Mutating a minibinder against a nuclear transport factor 2 family protein

The starting design is an 81-residue minibinder that lays its second and third helices against a nuclear transport factor 2 family protein from Streptosporangiaceae. All structures and binding outcomes here are computed predictions, not laboratory measurements.

Target sequence: MKAATYPVPAPAGVRSALALMLDEAATAYNDGDYEAFVAAYLPSPETTLIAYEPGEGPVADRGRLVLRGSDAIRAHYAEAPMFDADFKRPTLSYDLLHADLVSPEMAHVVAFAQLSGGDDRVPKQAISSLILRREKTRWRITHDHTH

Starting design: SSSSSSLSDALERIKQYFEENKANLSSEEIKELYRELIRLADESEDESEIDEEDEDEILEINDLFMEFLAEREAEEEEASQ

In silico complex, binder last:
């Protein structure tokens, strides 16, 4: 008799919860709702994000940075023009490409992001590689590498 | 005890609604129930600590909604083929 071996494919209920978490984040972005969007990130000094440097110019001209800590991540998004009322906001949607449980409470997700209707200040598409932790009723991002 | 009647009553109502209607709920309607559950939990936590019984009930309802959502999404995908 063997103990469970990780990683395993996410069970259907877990996969649905992860897809819904991404849909909620996309809805928050599409509504310009800063607080709802950053709520996707686990409030922890260990939460990390690889993001574009802040700026208003074309995204192709910006470098990348590594943010460590949910406070830094929240500050980064608060400084970004993407939640300004006059931002020409694309519509974000996700396709969930991959979902594993790497432990009973931790998931690895790969998602394809489409951004339609924007301009060159945002990418038209991206791949998000995420680590999430289950916190009671929510899956929250502990590591976000979006490229 | 007396502080739990508002949240406990709301949880009972959302669970009862789900159980009574689940045969006819679409995946989108289940997602809306999930969103309502989360709003209830967040609002209660902001006002005061949620007691252990209500936390356990929230987790039970959450798991129920997510498992049924997965089943309903599969059924809807099959029907659309």
């Amino acid at each position: 008799m063997k103990a469970a071996t990780y990683p395993v494919p996410a069970p259907a209920g877990v996969r649905s919860a992860l897809a819904l978490m991404l849909d909620e984040a996309a809805t928050a972005y599409n509504d310009g709702d800063y607080e709802a969007f950053v709520a996707a990130y686990l409030p922890s000094p260990e939460t990390t994000l690889i993001a574009y440097e802040p700026g208003e110019g074309p995204v192709a001209d910006r470098g990348r940075l590594v943010l460590r800590g949910s406070d830094a991540i929240r500050a980064h998004y608060a400084e970004a023009p993407m939640f300004d009322a006059d931002f020409k906001r694309p519509t974000l949607s996700y396709d969930l490409l991959h979902a594993d449980l790497v432990s009973p409470e931790m998931a690895h997700v790969v998602a394809f992001a489409q951004l339609s209707g924007g301009d060159d200040r945002v990418p038209k598409q991206a791949i998000s590689s995420l680590i999430l932790r289950r916190e009671k009723t929510r899956w929250r991002i502990t590591h976000d590498h979006t490229h | 005890s007396s502080s739990s009647s508002s949240l406990s009553d709301a949880l009972e109502r959302i669970k009862q609604y789900f159980e009574e209607n689940k045969a006819n709920l679409s995946s989108e309607e289940i997602k809306e129930l999930y969103r309502e559950l989360i709003r209830l939990a967040d609002e209660s936590e902001d006002e005061s600590e949620i007691d252990e019984e209500d936390e356990d009930e929230i987790l039970e309802i959450n798991d129920l909604f997510m498992e049924f959502l997965a089943e309903r999404e599969a059924e809807e995908e099959e029907a659309s083929q």

The binder covers two patches of the target. One is helical, running from Ala12 to Glu24, and meets binder residues Lys31, Tyr34, Arg35, Met66, Leu69, Ala70 and Glu73. The other is a loop carrying Lys136 and Thr137, flanked by the strand residues Arg134 and Arg138. There the binder's Asp42, Glu55 and Asp63 pair with the positive charges, while its Tyr34, Ile38, Leu59 and Asn62 gather around the threonine. Each round mutates the parent sequence, meaning the best design so far, and is judged against it.

Round 1 changes Asp42 to Ser in the second helix, which is expected to hurt. The aspartate forms a salt bridge with target Arg138, and the variant cannot be placed reliably on the target. A short, neutral serine probably cannot replace that attraction.

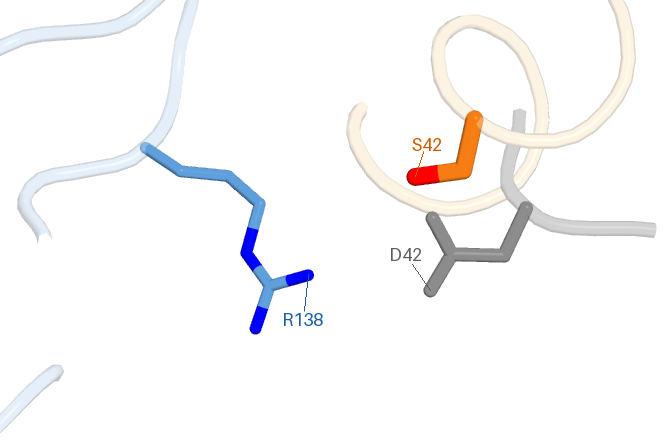
Asp42 to Ser beside target Arg138, with the old side chain gray, the new one orange and target residues blue. Dashes in these pictures mark polar contacts in a single prediction; the text goes by what most predictions agree on, which may be fewer bonds.

In round 2, Glu55 to Val in the third helix is also expected to hurt. Valine has no way to keep the glutamate's salt bridge with target Lys136, which may be why the binder's position becomes uncertain.

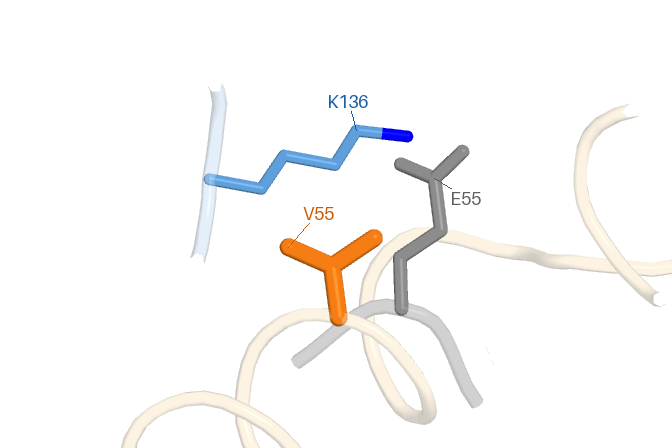
Glu55 to Val beside target Lys136.

Round 3 tries Arg35 to Lys in the second helix, and the prediction is that it hurts. Arginine rests against target Glu24 and pairs with its charge, whereas the variant has no dependable placement. Lysine is still positive, so arginine's longer reach or broad hydrogen-bonding tip seems to matter too.

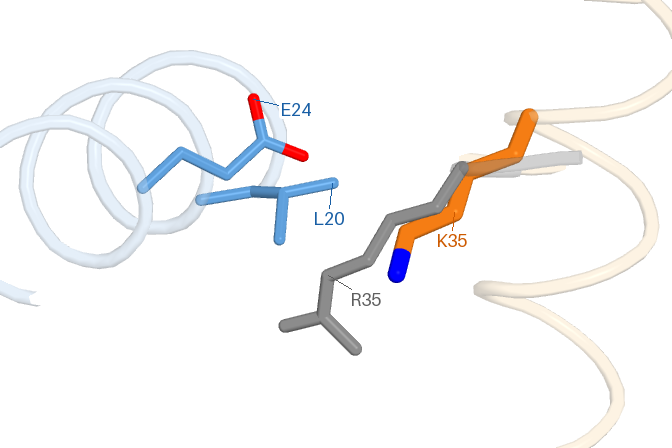
Arg35 to Lys, with target Leu20 and Glu24.

Met66 to Asp, in round 4, is expected to hurt. This third-helix methionine lies against target Ala17, and with aspartate no clear binding arrangement emerges. Burying a charge against a nonpolar surface is costly, a likely reason for the setback.

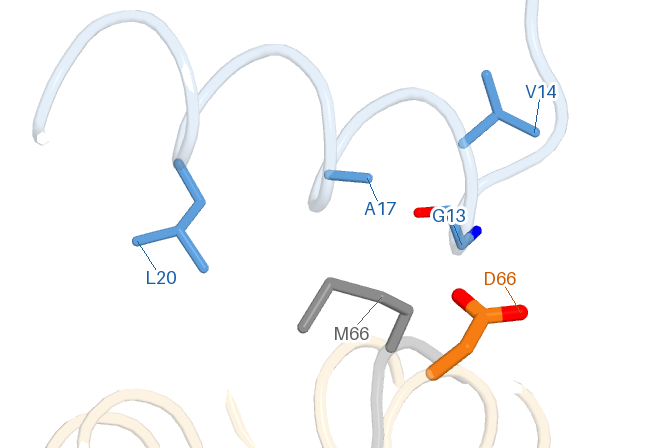
Met66 to Asp, laid onto the parent's pose, with target Gly13, Val14, Ala17 and Leu20.

Round 5 shortens Glu73 to Asp, farther along the same helix, with little difference expected. The hydrogen bond to target Ser16 disappears, as does the packing of binder Arg35 against target Glu24, so neither looks essential. The starting design remains the parent sequence.

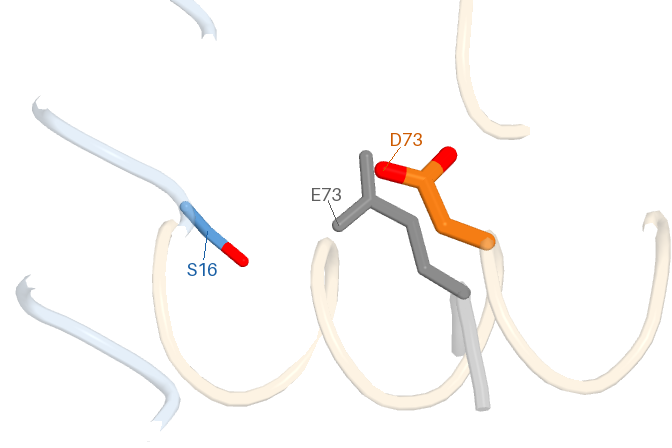
Glu73 to Asp beside target Ser16.

Round 6 changes Ala41 to Val in the second helix, which is expected to help. Neither residue touches the target consistently, and binder Arg35 stops packing against target Glu24 while keeping the salt bridge. These contacts do not explain the gain. Val41 joins the parent sequence.

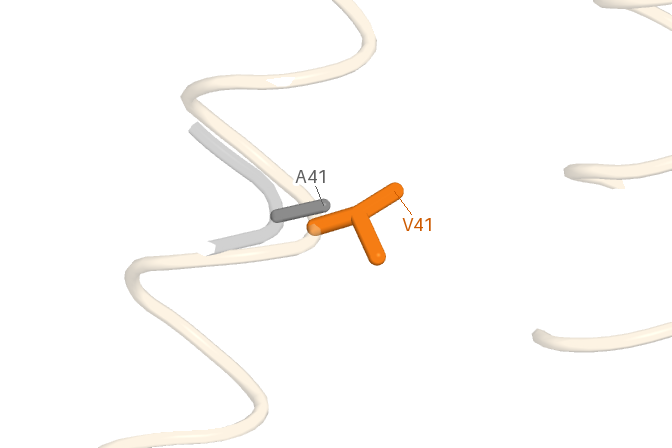
Ala41 to Val, with no target residue near enough to draw.

In round 7, Lys31 to Asp in the second helix is expected to hurt badly. The lysine leans on target Leu20, and the variant finds no convincing position. Aspartate lacks lysine's long hydrocarbon stem, and it may also be repelled by target Asp23, the lysine's salt-bridge partner in the starting design.

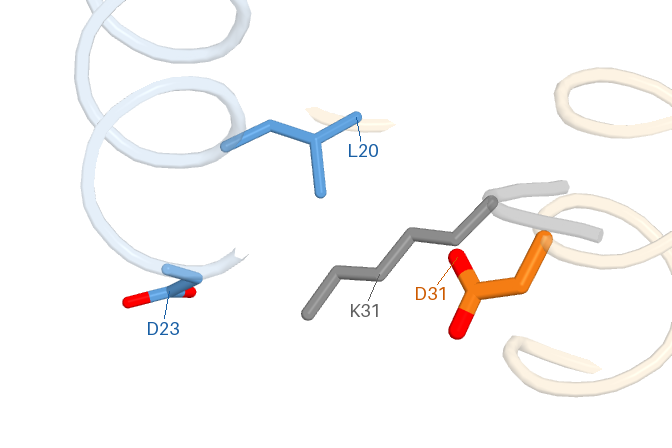
Lys31 to Asp, laid onto the parent's pose, with target Leu20 and Asp23.

Round 8 takes Arg35 to Leu, a mutation expected to hurt a great deal. Leucine cannot form the salt bridge to target Glu24, and how the variant sits is unclear. Together with the lysine result, this suggests that the site needs both the charge and the shape of arginine.

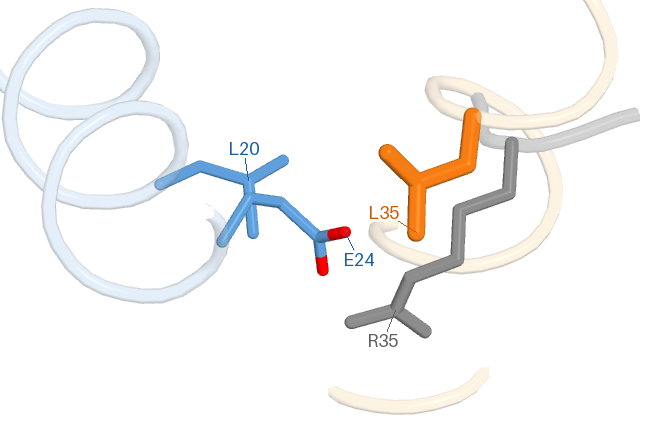
Arg35 to Leu, with target Leu20 and Glu24.

Ile38 to Gln, in round 9, is expected to help greatly. In the parent sequence, this second-helix isoleucine rests on target Arg138. Glutamine keeps that contact and adds a hydrogen bond to the backbone of target Thr137. Loops often leave backbone groups exposed, so a flexible amide may suit this polar spot better than a branched hydrocarbon. Gln38 is carried forward with Val41.

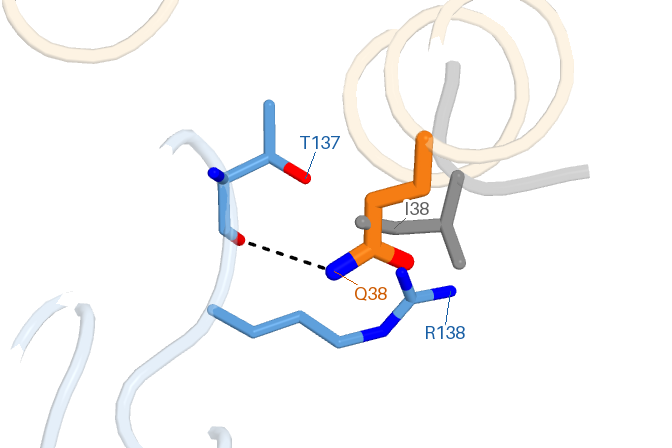
Ile38 to Gln, with target Thr137 and Arg138.

Round 10 changes Asn62 to Leu in the third helix, and this is expected to hurt. Both residues touch target Thr137, but the surroundings shift. Binder Val41 now meets that threonine, binder Tyr34 and Leu37 stop packing against it, and binder Leu59 loses target Lys136. The bulkier leucine appears to disturb its neighbors' fit around the loop.

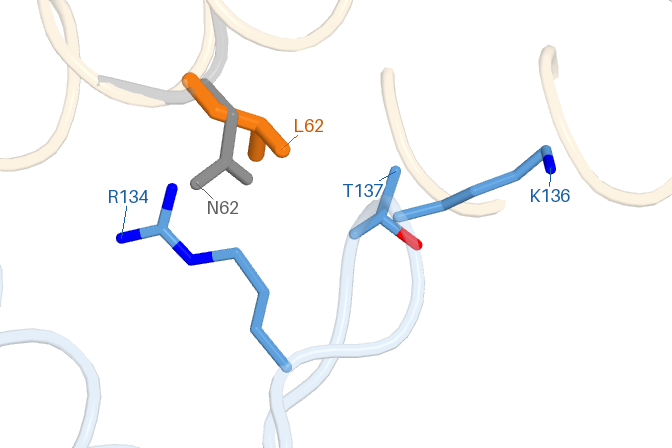
Asn62 to Leu, with target Arg134, Lys136 and Thr137.

In round 11, Met66 to Phe is expected to help. Methionine now touches target Gly13 and Ala17, and phenylalanine extends that coverage to Ser16 and Leu20. Glycine and alanine leave a shallow surface on a helix, which plausibly welcomes a flat, nonpolar ring where it disfavors aspartate. Binder Gln38 loses its hydrogen bond to target Thr137, so that bond is not indispensable. Phe66 enters the parent sequence.

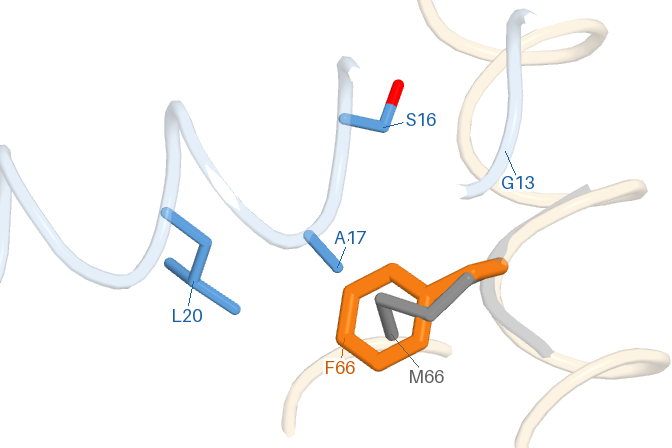
Met66 to Phe, with target Gly13, Ser16, Ala17 and Leu20.

Round 12 repeats Asp42 to Ser on this new parent sequence, and again it is expected to hurt. Serine makes no lasting contact with the target, so the salt bridge to target Arg138 is gone, and binder Gln38 also comes away from that arginine. The aspartate may hold the arginine where the glutamine can lie against it.

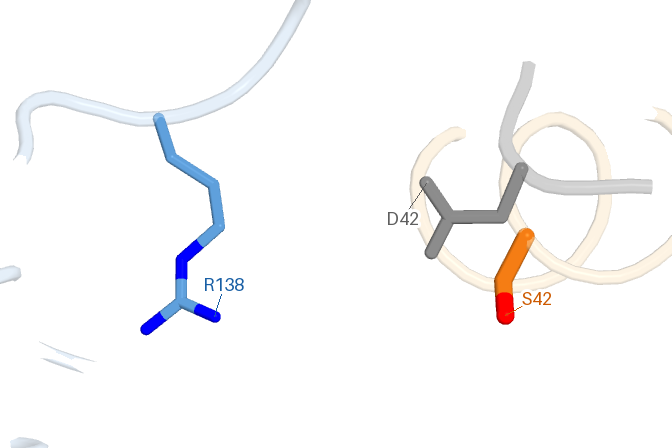
Asp42 to Ser beside target Arg138.

Glu45 to Lys, the second-helix mutation of round 13, is predicted to hurt. In the parent sequence, the glutamate lies along target Lys136 and forms a salt bridge with it. The new lysine keeps no regular contact, probably because the positive charges repel.

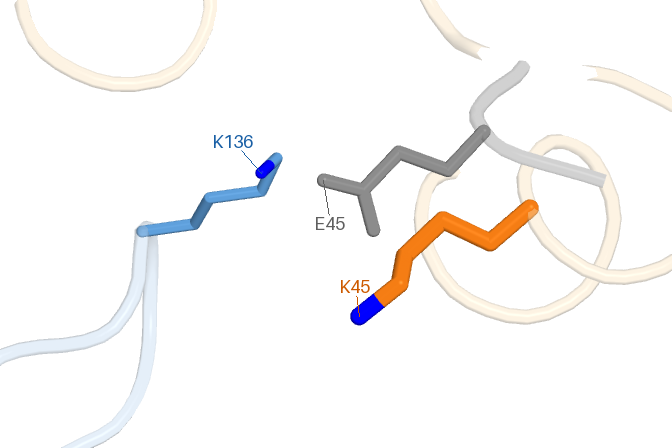
Glu45 to Lys beside target Lys136.

Round 14 changes Asn62 to Glu, which is expected to hurt severely. Glutamate keeps the contact with target Thr137 and gains a salt bridge to target Arg134. Binder Gln38 recovers its hydrogen bond to the threonine's backbone, and binder Val41 touches the threonine too. The contacts do not account for the loss, though partly burying a charge could cost more than they repay. An interface with more contacts is not necessarily a better one.

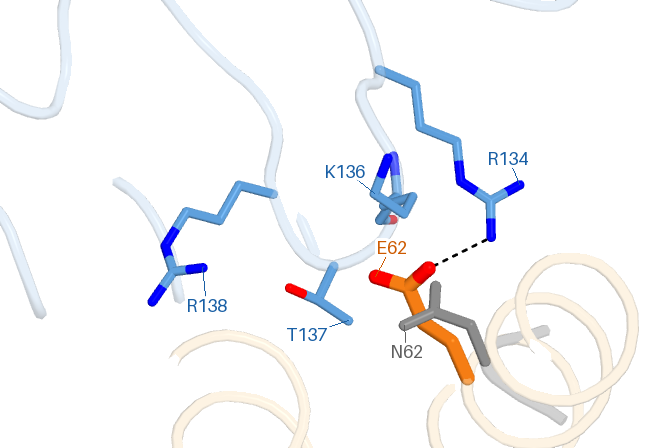
Asn62 to Glu, with target Arg134, Lys136, Thr137 and Arg138.

Round 15 tries Lys31 to Asn, and the expectation is that it hurts. Asparagine gives up the contact with target Leu20. Elsewhere, binder Asn62 and Glu73 lose target Thr137 and Ser16 respectively, while binder Gln38 picks up Thr137 and binder Ile50 meets target Lys136. Since a short neutral residue hurts, though less than aspartate does, both length and charge may count here.

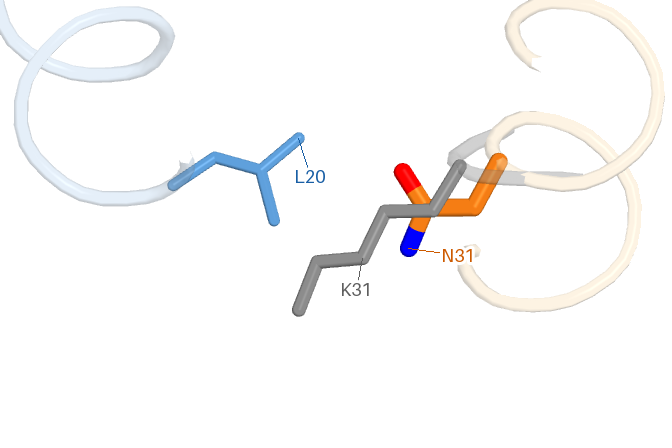
Lys31 to Asn beside target Leu20.

In round 16, Glu55 to Asn is expected to neither help nor hurt, and the parent sequence stays. A hydrogen bond to target Lys136 replaces the salt bridge and packing. Given the valine result, a polar partner for this lysine may be enough, although valine was tried on an earlier parent.

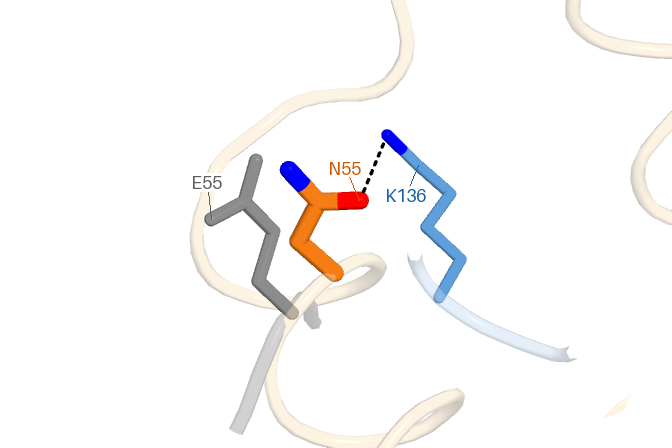
Glu55 to Asn beside target Lys136.

The best design overall carries Ala41 to Val, Ile38 to Gln and Met66 to Phe. Together they are expected to help greatly relative to the start, and the interface is predicted with confidence.

Final design: SSSSSSLSDALERIKQYFEENKANLSSEEIKELYRELQRLVDESEDESEIDEEDEDEILEINDLFFEFLAEREAEEEEASQ

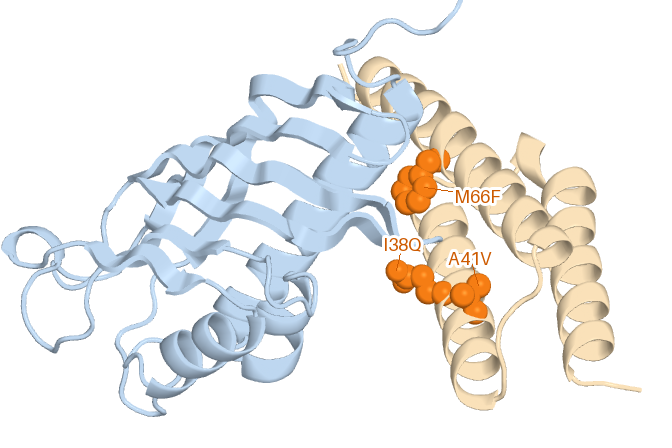
The final complex, with the target pale blue, the binder pale orange and side chains that differ from the start as orange spheres.

Along the target's helical patch, the predictions favor an aromatic ring at binder position 66 over target Gly13 and Ala17, a long lysine at 31 against target Leu20, and arginine at 35 opposite target Glu24. They disfavor aspartate at 66, short side chains at 31, and lysine or leucine at 35, while position 73 tolerates a shorter acid.

Around the target's positively charged loop, they favor aspartate at binder position 42 for target Arg138, and glutamate at 45 with an acid or amide at 55 for target Lys136. Near target Thr137 they prefer neutral amides, glutamine at 38 and asparagine at 62, and they favor valine at 41 for reasons that remain unclear. The changes to avoid here are removing the charge at 42, reversing it at 45, making 55 nonpolar, and placing leucine or glutamate at 62.